# Mutating a minibinder against a DUF4435 domain-containing protein

The target is a bacterial DUF4435 domain-containing protein.

Target sequence: MGKENYNKKLLVEGNDDKHVIFALCEKFSITENFDVIDCKSKESVIEKMPIYLKTSDIEIIGLIIDADCDIFDSYKSICSKLSNIGYKLPNILPKEGLILSEPDKVKIAIWIMPNNKINGMLEDFIAFLIPQDDKLPPLIDDFLNTIEEKKLNKYKPIHRAKTFIHSYLAVQEDPGTPMGLAITKRYLTTDEKNCLNLINWLKKTFRD

Starting binder sequence: DEERLEAYRELFREFVENRLEAYVEDDEDGFEKLAESFRRALANYAPPNEESQEVLEEFLEELRELYDEER

In silico complex, binder last:
């Protein structure tokens, strides 16, 4: 089924982000009255944002990017672009995510993975959704720690979160299930506080 | 500075909430494995230096107390 071209956009870094958002919207009955745009990179999200803002019919733009190694730099990059366009952003990104709704301006919403407060990426957010009493995480940590100590890991240190989540998903009932589908299949819980904050941010961003 | 120190505290809180319970069932090695997991989480967050080492030691002391209470 073809999607309508909505005047409400959510810009994300990648395909996995997009599918995680779809799975969450379906699970929490959030009406998808907005387009989720896979921008392919953090840099592209930040570059495309002002382009969408200049489109005459745009009502709402949400951004989801990874903090990566420096959440403060990631947030400052967004602030710099938006300041040049006349938005006043707070110095500190709220834990619940940012929503700027000013008269006669496009509504802007910002979420920085995993939880607006710490460094990391989508996979660190997904790790919050592992049941707290699950015995797999310590075993996976031991595995990854051992191969890193022996210098047998082929992944870069910045990708450990990806390796961790993929290892967790590799041992589920359907091995190798993608993160979005893992939410749908309930391999991951969604009553966790950071997840509920993201859901509330999505609802507040795109209502109306 | 203060914002970065609060981010370290937030990392610690999330780590405790998400990982502590899973490690408690280990016998002699449980805390040491939990502590190593936190050391790596902090190192991925901020490269080691004297400031982050002092913060790490403070968090490991608190982590020991929480582990002993949970066990």

All structures and binding outcomes here are computed, and none is measured in an experiment.

## Step 1: R4Q/Y45R

Problem: The binder's R4, in helix 1, forms a salt bridge with target D70 and rests against F72. Its Y45, in helix 2, touches target I118 and makes a backbone hydrogen bond with N119. What does R4Q/Y45R do?

Solution: The variant is a far poorer predicted binder, so the starting design stays. No reliable pose emerges. Losing the salt bridge or the aromatic packing could be responsible.

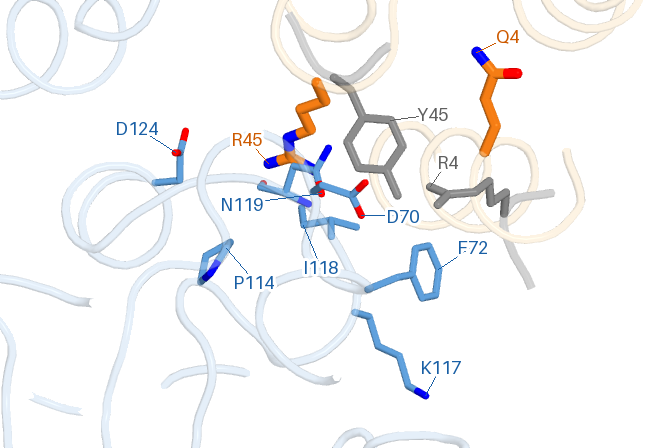
R4Q/Y45R is overlaid on the earlier pose near target D70, F72, I118 and N119, with old side chains gray, new ones orange and target residues blue. Dashes in these pictures mark polar contacts in a single prediction; the description keeps to bonds found in a majority of the models.

## Step 2: E10F/E36Q

Problem: Binder E10, in helix 1, lies against target K117 and I118, while binder E36, in helix 2, sits near the like-charged target E149. How does E10F/E36Q fare?

Solution: It gives a much poorer predicted binder and is dropped. Its placement is uncertain, but a bulky ring may suit the neighborhood of target K117 less than an acid does.

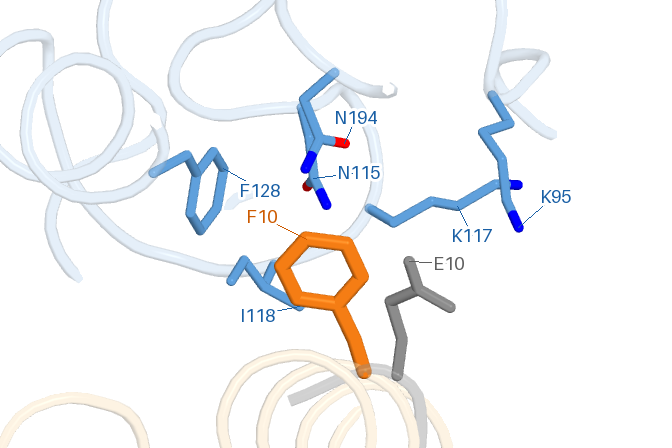
E10F is overlaid on the earlier pose beside target K95, K117 and I118.

## Step 3: E21R/E25Y

Problem: Binder E21, in helix 1, touches another acid, target D133. The binder's loop residue E25 has no steady partner. What follows from E21R/E25Y?

Solution: The result is a comparable predicted binder and is not kept. R21 only grazes target Q132 and K135, and Y25 brushes K135, suggesting that both positions are peripheral.

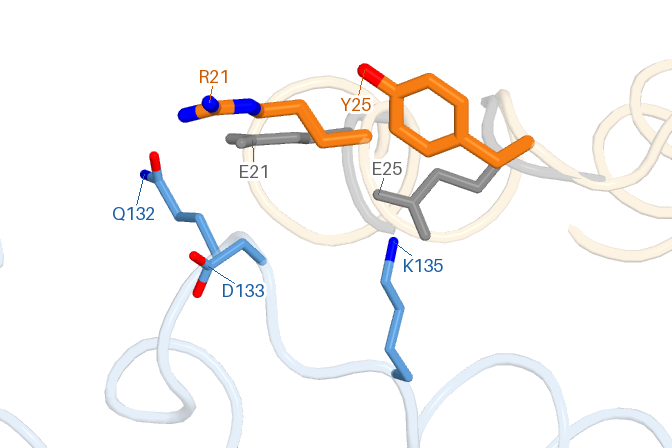
E21R/E25Y is shown with target Q132, D133 and K135.

## Step 4: A7V/E10D

Problem: In binder helix 1, A7 meets target F72, and E10 meets target K117 and I118. What is the effect of A7V/E10D?

Solution: This is a better predicted binder and becomes the best design so far. V7 stays against F72, while D10 touches K117 and forms a salt bridge with target K95. Elsewhere, binder E14 and Y45 gain hydrogen bonds to target N115 and D124, respectively, though binder R19 loses its bridge to target D141 and Y45 leaves I118. Valine's larger nonpolar surface or the new charge pair may explain the gain.

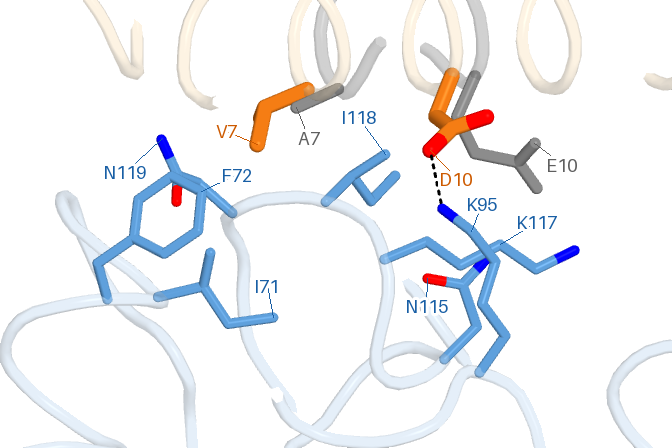
A7V/E10D is shown with target F72, K95, K117 and I118.

## Step 5: E14R/Y23I

Problem: Binder E14 pairs with target K193, hydrogen-bonds to N115 and N194, and lies by F128 and E192. Further along helix 1, Y23 touches target P138 and hydrogen-bonds to D141. What happens with E14R/Y23I?

Solution: A far poorer predicted binder results, and both mutations are discarded. The model finds no dependable pose. Arginine may crowd its site or repel K193, and isoleucine lacks tyrosine's hydrogen-bonding hydroxyl.

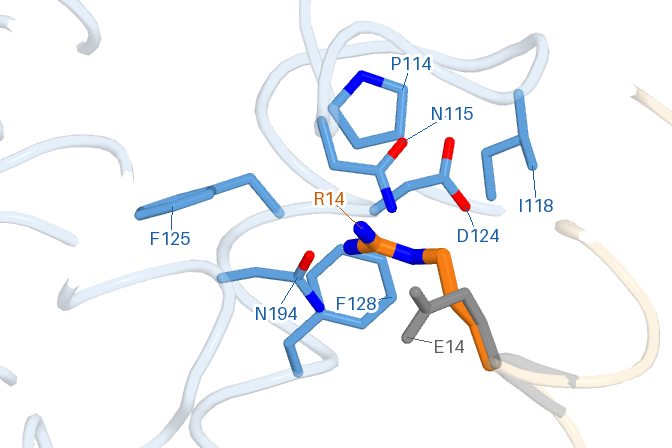
E14R is overlaid on the earlier pose among target N115, F128 and N194.

## Step 6: V7T/N44W

Problem: Binder V7 rests on target F72, while N44, in binder helix 2, only skims target C69, P157 and R160. How does V7T/N44W compare?

Solution: It is a much poorer predicted binder and is set aside. With no trustworthy pose, the cause is a guess: threonine may be too polar beside F72, or tryptophan too large for its site.

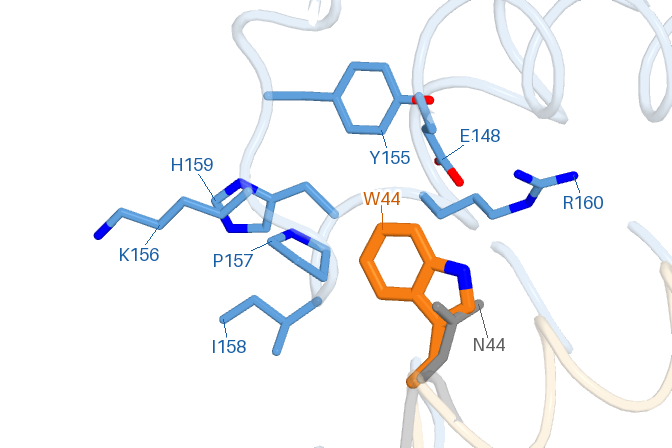
N44W is overlaid on the earlier pose near target P157, I158 and R160.

## Step 7: E28A/S37T

Problem: Binder E28, in a loop, makes no lasting contact. Binder S37, in helix 2, hydrogen-bonds to target D141. What does E28A/S37T bring?

Solution: The pair makes a better predicted binder and is carried forward. A28 still has no steady partner, while T37 leans on D141 and hydrogen-bonds to target N145. Binder R19 regains its bridge to D141, though binder K33 loses a bridge to target D142, and binder R40 its hydrogen bond to N145. Threonine's extra methyl may improve the fit, but removing E28's charge could also matter.

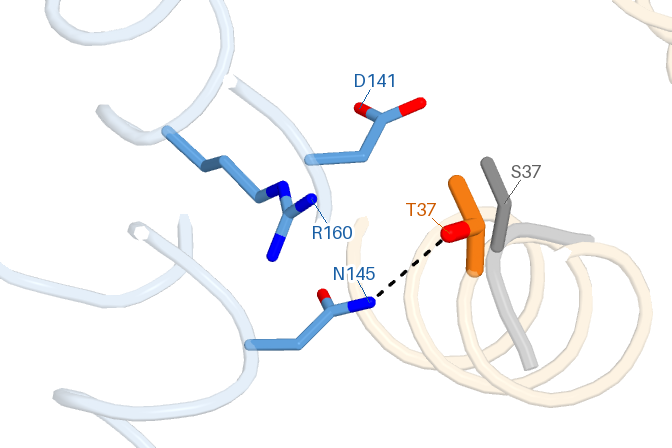
S37T is shown with target D141, N145 and R160.

## Step 8: E17D/N44Q

Problem: Binder E17, in helix 1, forms a salt bridge with target K193, and binder N44 now rests on target P157. Where does E17D/N44Q lead?

Solution: It leads to a poorer predicted binder, which is not kept. D17 retains the bridge and adds a backbone hydrogen bond with target Q132, while Q44 lies against target R160 instead. These contacts do not clearly explain the decline.

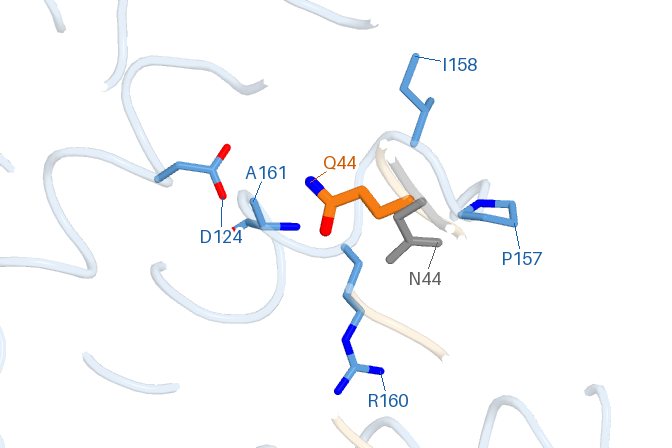
N44Q is shown with target P157, I158 and R160.

## Step 9: L11F/N44V

Problem: Binder L11, in helix 1, touches target I118, and binder N44 touches target P157. What comes of L11F/N44V?

Solution: The variant is a better predicted binder and takes over as the best design so far. F11 stays on I118, and V44 nestles against target P157, I158 and R160. Binder V7 also reaches I118, while binder Y45 gains target D68 but loses its backbone hydrogen bond with N119. Fuller nonpolar packing is a plausible cause, though neither mutation is tested alone.

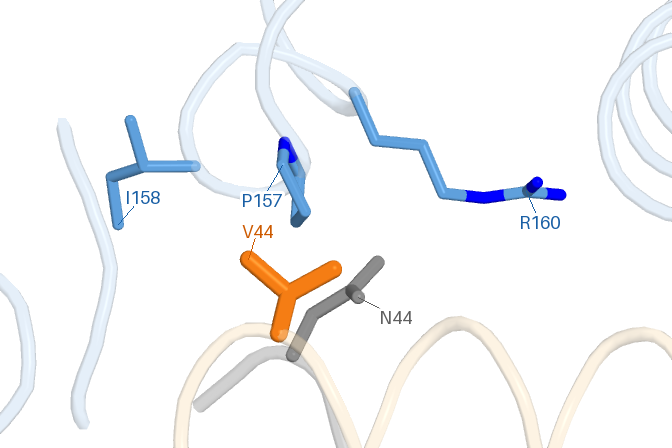
N44V is shown with target P157, I158 and R160.

## Step 10: R4A/R19I

Problem: Binder R4 pairs with target D70 and touches F72. Also in helix 1, R19 pairs with target D141 and lies against P137 and F164. What does R4A/R19I change?

Solution: The design becomes a far poorer predicted binder, so neither mutation stays. It docks differently, with A4 lacking steady contact and I19 meeting target F72, I92 and K117. The arginines' salt bridges may help set the binder's orientation.

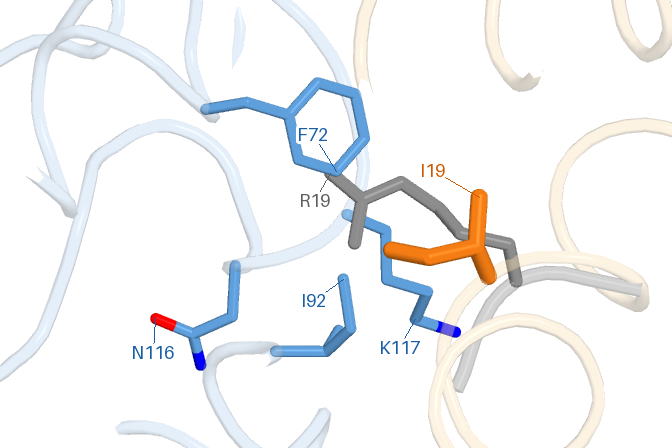
R19I is shown near target F72, I92 and K117, with the old binder overlaid on the new pose.

## Step 11: R4Y/R40L

Problem: Binder R4 engages target D70 and F72. In binder helix 2, R40 touches target N145 and forms salt bridges with E148 and E149. How does R4Y/R40L turn out?

Solution: This much poorer predicted binder is rejected. It cannot be placed with confidence, perhaps because neither new side chain offers the target's acids a positive charge.

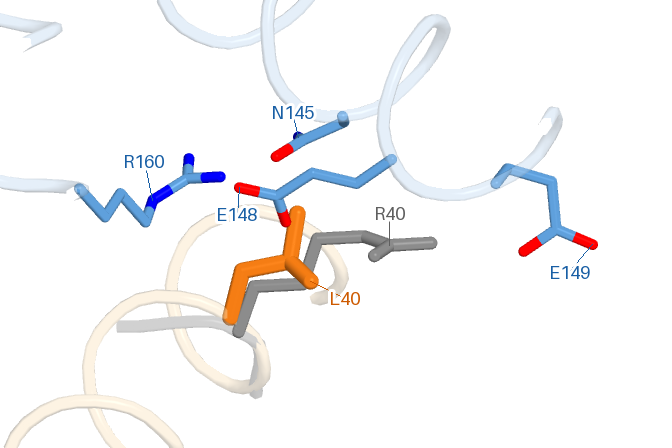
R40L is overlaid on the earlier pose beside target N145, E148 and E149.

## Step 12: E14Q/E36Q

Problem: Binder E14 bridges to target K117 and K193 and hydrogen-bonds to N115 and N194, but sits near acidic E192. Binder E36 touches target N145 near acidic E149. What does E14Q/E36Q do?

Solution: As a predicted binder it is about equal, and the best design so far stands. Q14 keeps target I118, F128 and the N194 hydrogen bond, and Q36 keeps N145. The bridges at position 14 disappear, as does binder R40's bridge to E149. Reduced repulsion may offset those losses.

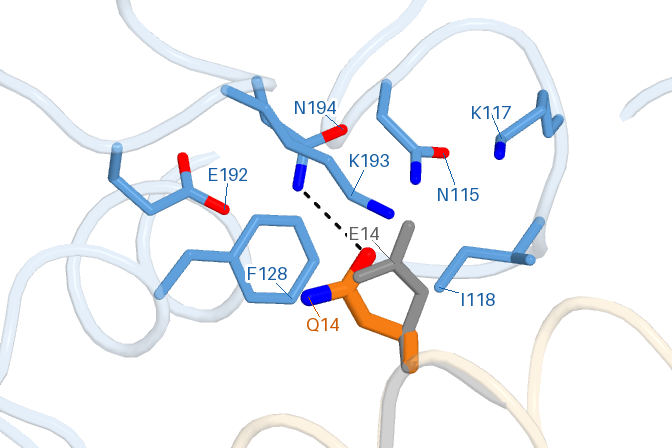
E14Q is shown with target K117, F128, E192, K193 and N194.

## Step 13: R4W/R40K

Problem: Binder R4 pairs with target D70 beside F72, and binder R40 with target E148 and E149. What is the result of R4W/R40K?

Solution: The outcome is a far poorer predicted binder, which is discarded. No convincing pose appears. Lysine keeps the charge, so the cause may be its shorter reach, the loss of charge at position 4, or both.

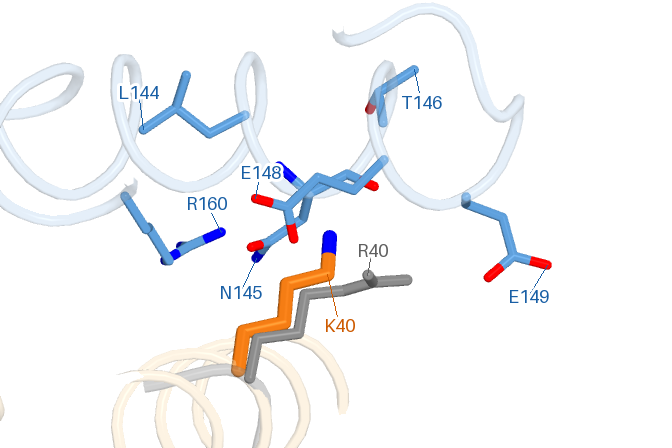
R40K is overlaid on the earlier pose near target N145, E148 and E149.

## Step 14: E17Q/R19Q

Problem: Binder E17 and R19 form salt bridges with target K193 and D141, respectively. How does E17Q/R19Q fare?

Solution: The glutamines yield a much poorer predicted binder and are dropped. The pose is unresolved. Glutamine can hydrogen-bond but carries no charge, so at least one of these ion pairs may be important.

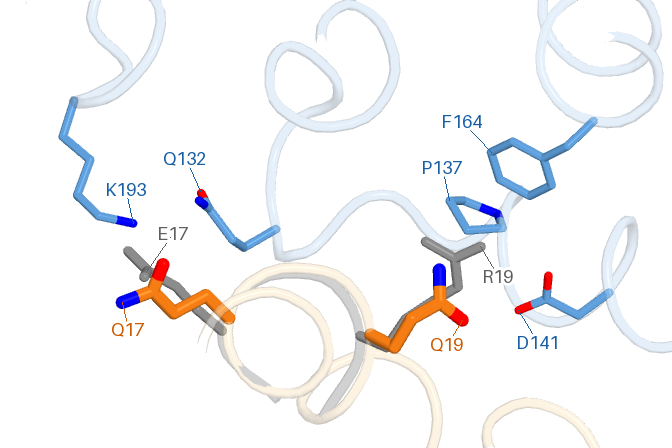
E17Q/R19Q is overlaid on the earlier pose near target D141, F164 and K193.

## Step 15: R19I/Y23D

Problem: Binder R19 and Y23 converge on target D141, with R19 also touching target P137 and F164, and Y23 touching P138. What happens with R19I/Y23D?

Solution: Compared with the best design so far, it is a far poorer predicted binder and is not adopted. It has no reliable placement, plausibly because D141 loses both partners and would face another acid.

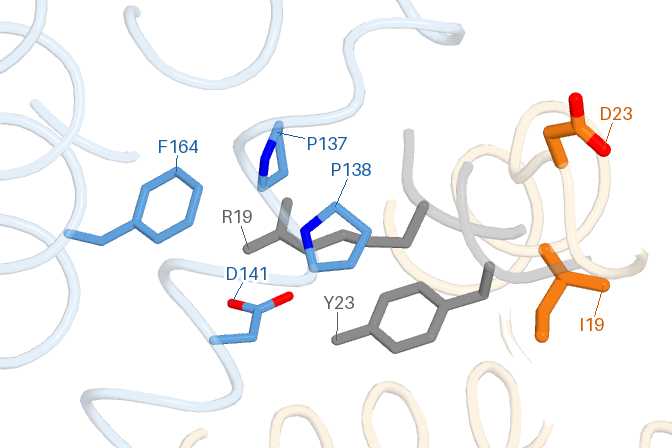
R19I/Y23D is overlaid on the earlier pose beside target P137, P138, D141 and F164.

## Step 16: N18D/R40A

Problem: Binder N18, in helix 1, rests against target F128, and binder R40 reaches target N145, E148 and E149. What follows from N18D/R40A?

Solution: This pair gives a much poorer predicted binder and is left behind. Its docking is uncertain. Alanine cannot form R40's bridges, and a charge against F128 may also be costly.

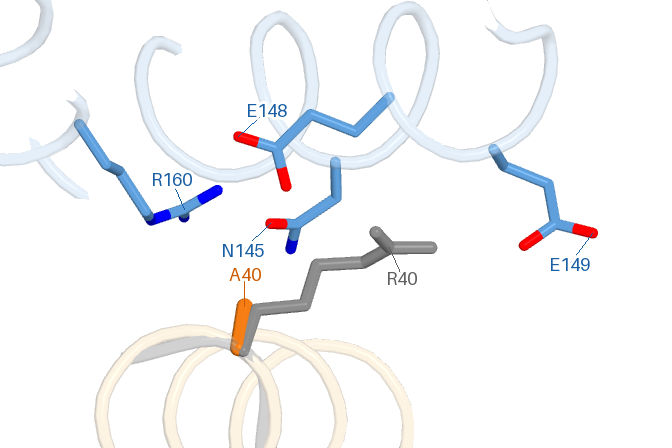
R40A is overlaid on the earlier pose near target N145, E148 and E149.

## What the target wants from a binder

The best design overall comes from step 9 and carries A7V/E10D/L11F/E28A/S37T/N44V. It is a far better predicted binder than the start, with a confidently modelled interface.

Final sequence: DEERLEVYRDFFREFVENRLEAYVEDDADGFEKLAETFRRALAVYAPPNEESQEVLEEFLEELRELYDEER

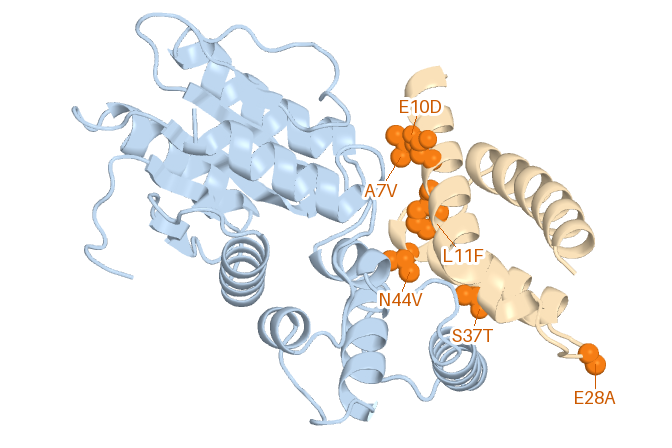
The final complex shows the target in pale blue, the binder in pale orange and the mutated side chains as orange spheres.

The predictions favor arginines facing the target's acids: binder R4 at D70, R19 at D141, and R40 at E148 and E149. Every variant replacing one is a far poorer predicted binder, although each carries a second mutation.

They also favor nonpolar packing, with binder V7 and F11 on the target's F72 and I118 patch, and a compact V44 against target P157, I158 and R160. Binder Y23, T37 and Y45 combine packing with hydrogen bonds to target D141, N145 and D124, respectively. Binder D10 and A28 are retained, but their own contributions are unclear.

Binder positions 21 and 25 appear tolerant, and 14 and 36 accept glutamine together. Judging from paired mutations, the predictions argue against bulky aromatics at binder positions 10 and 44, arginine at 14, acids at 18 and 23, and replacing E17 or the interface tyrosines.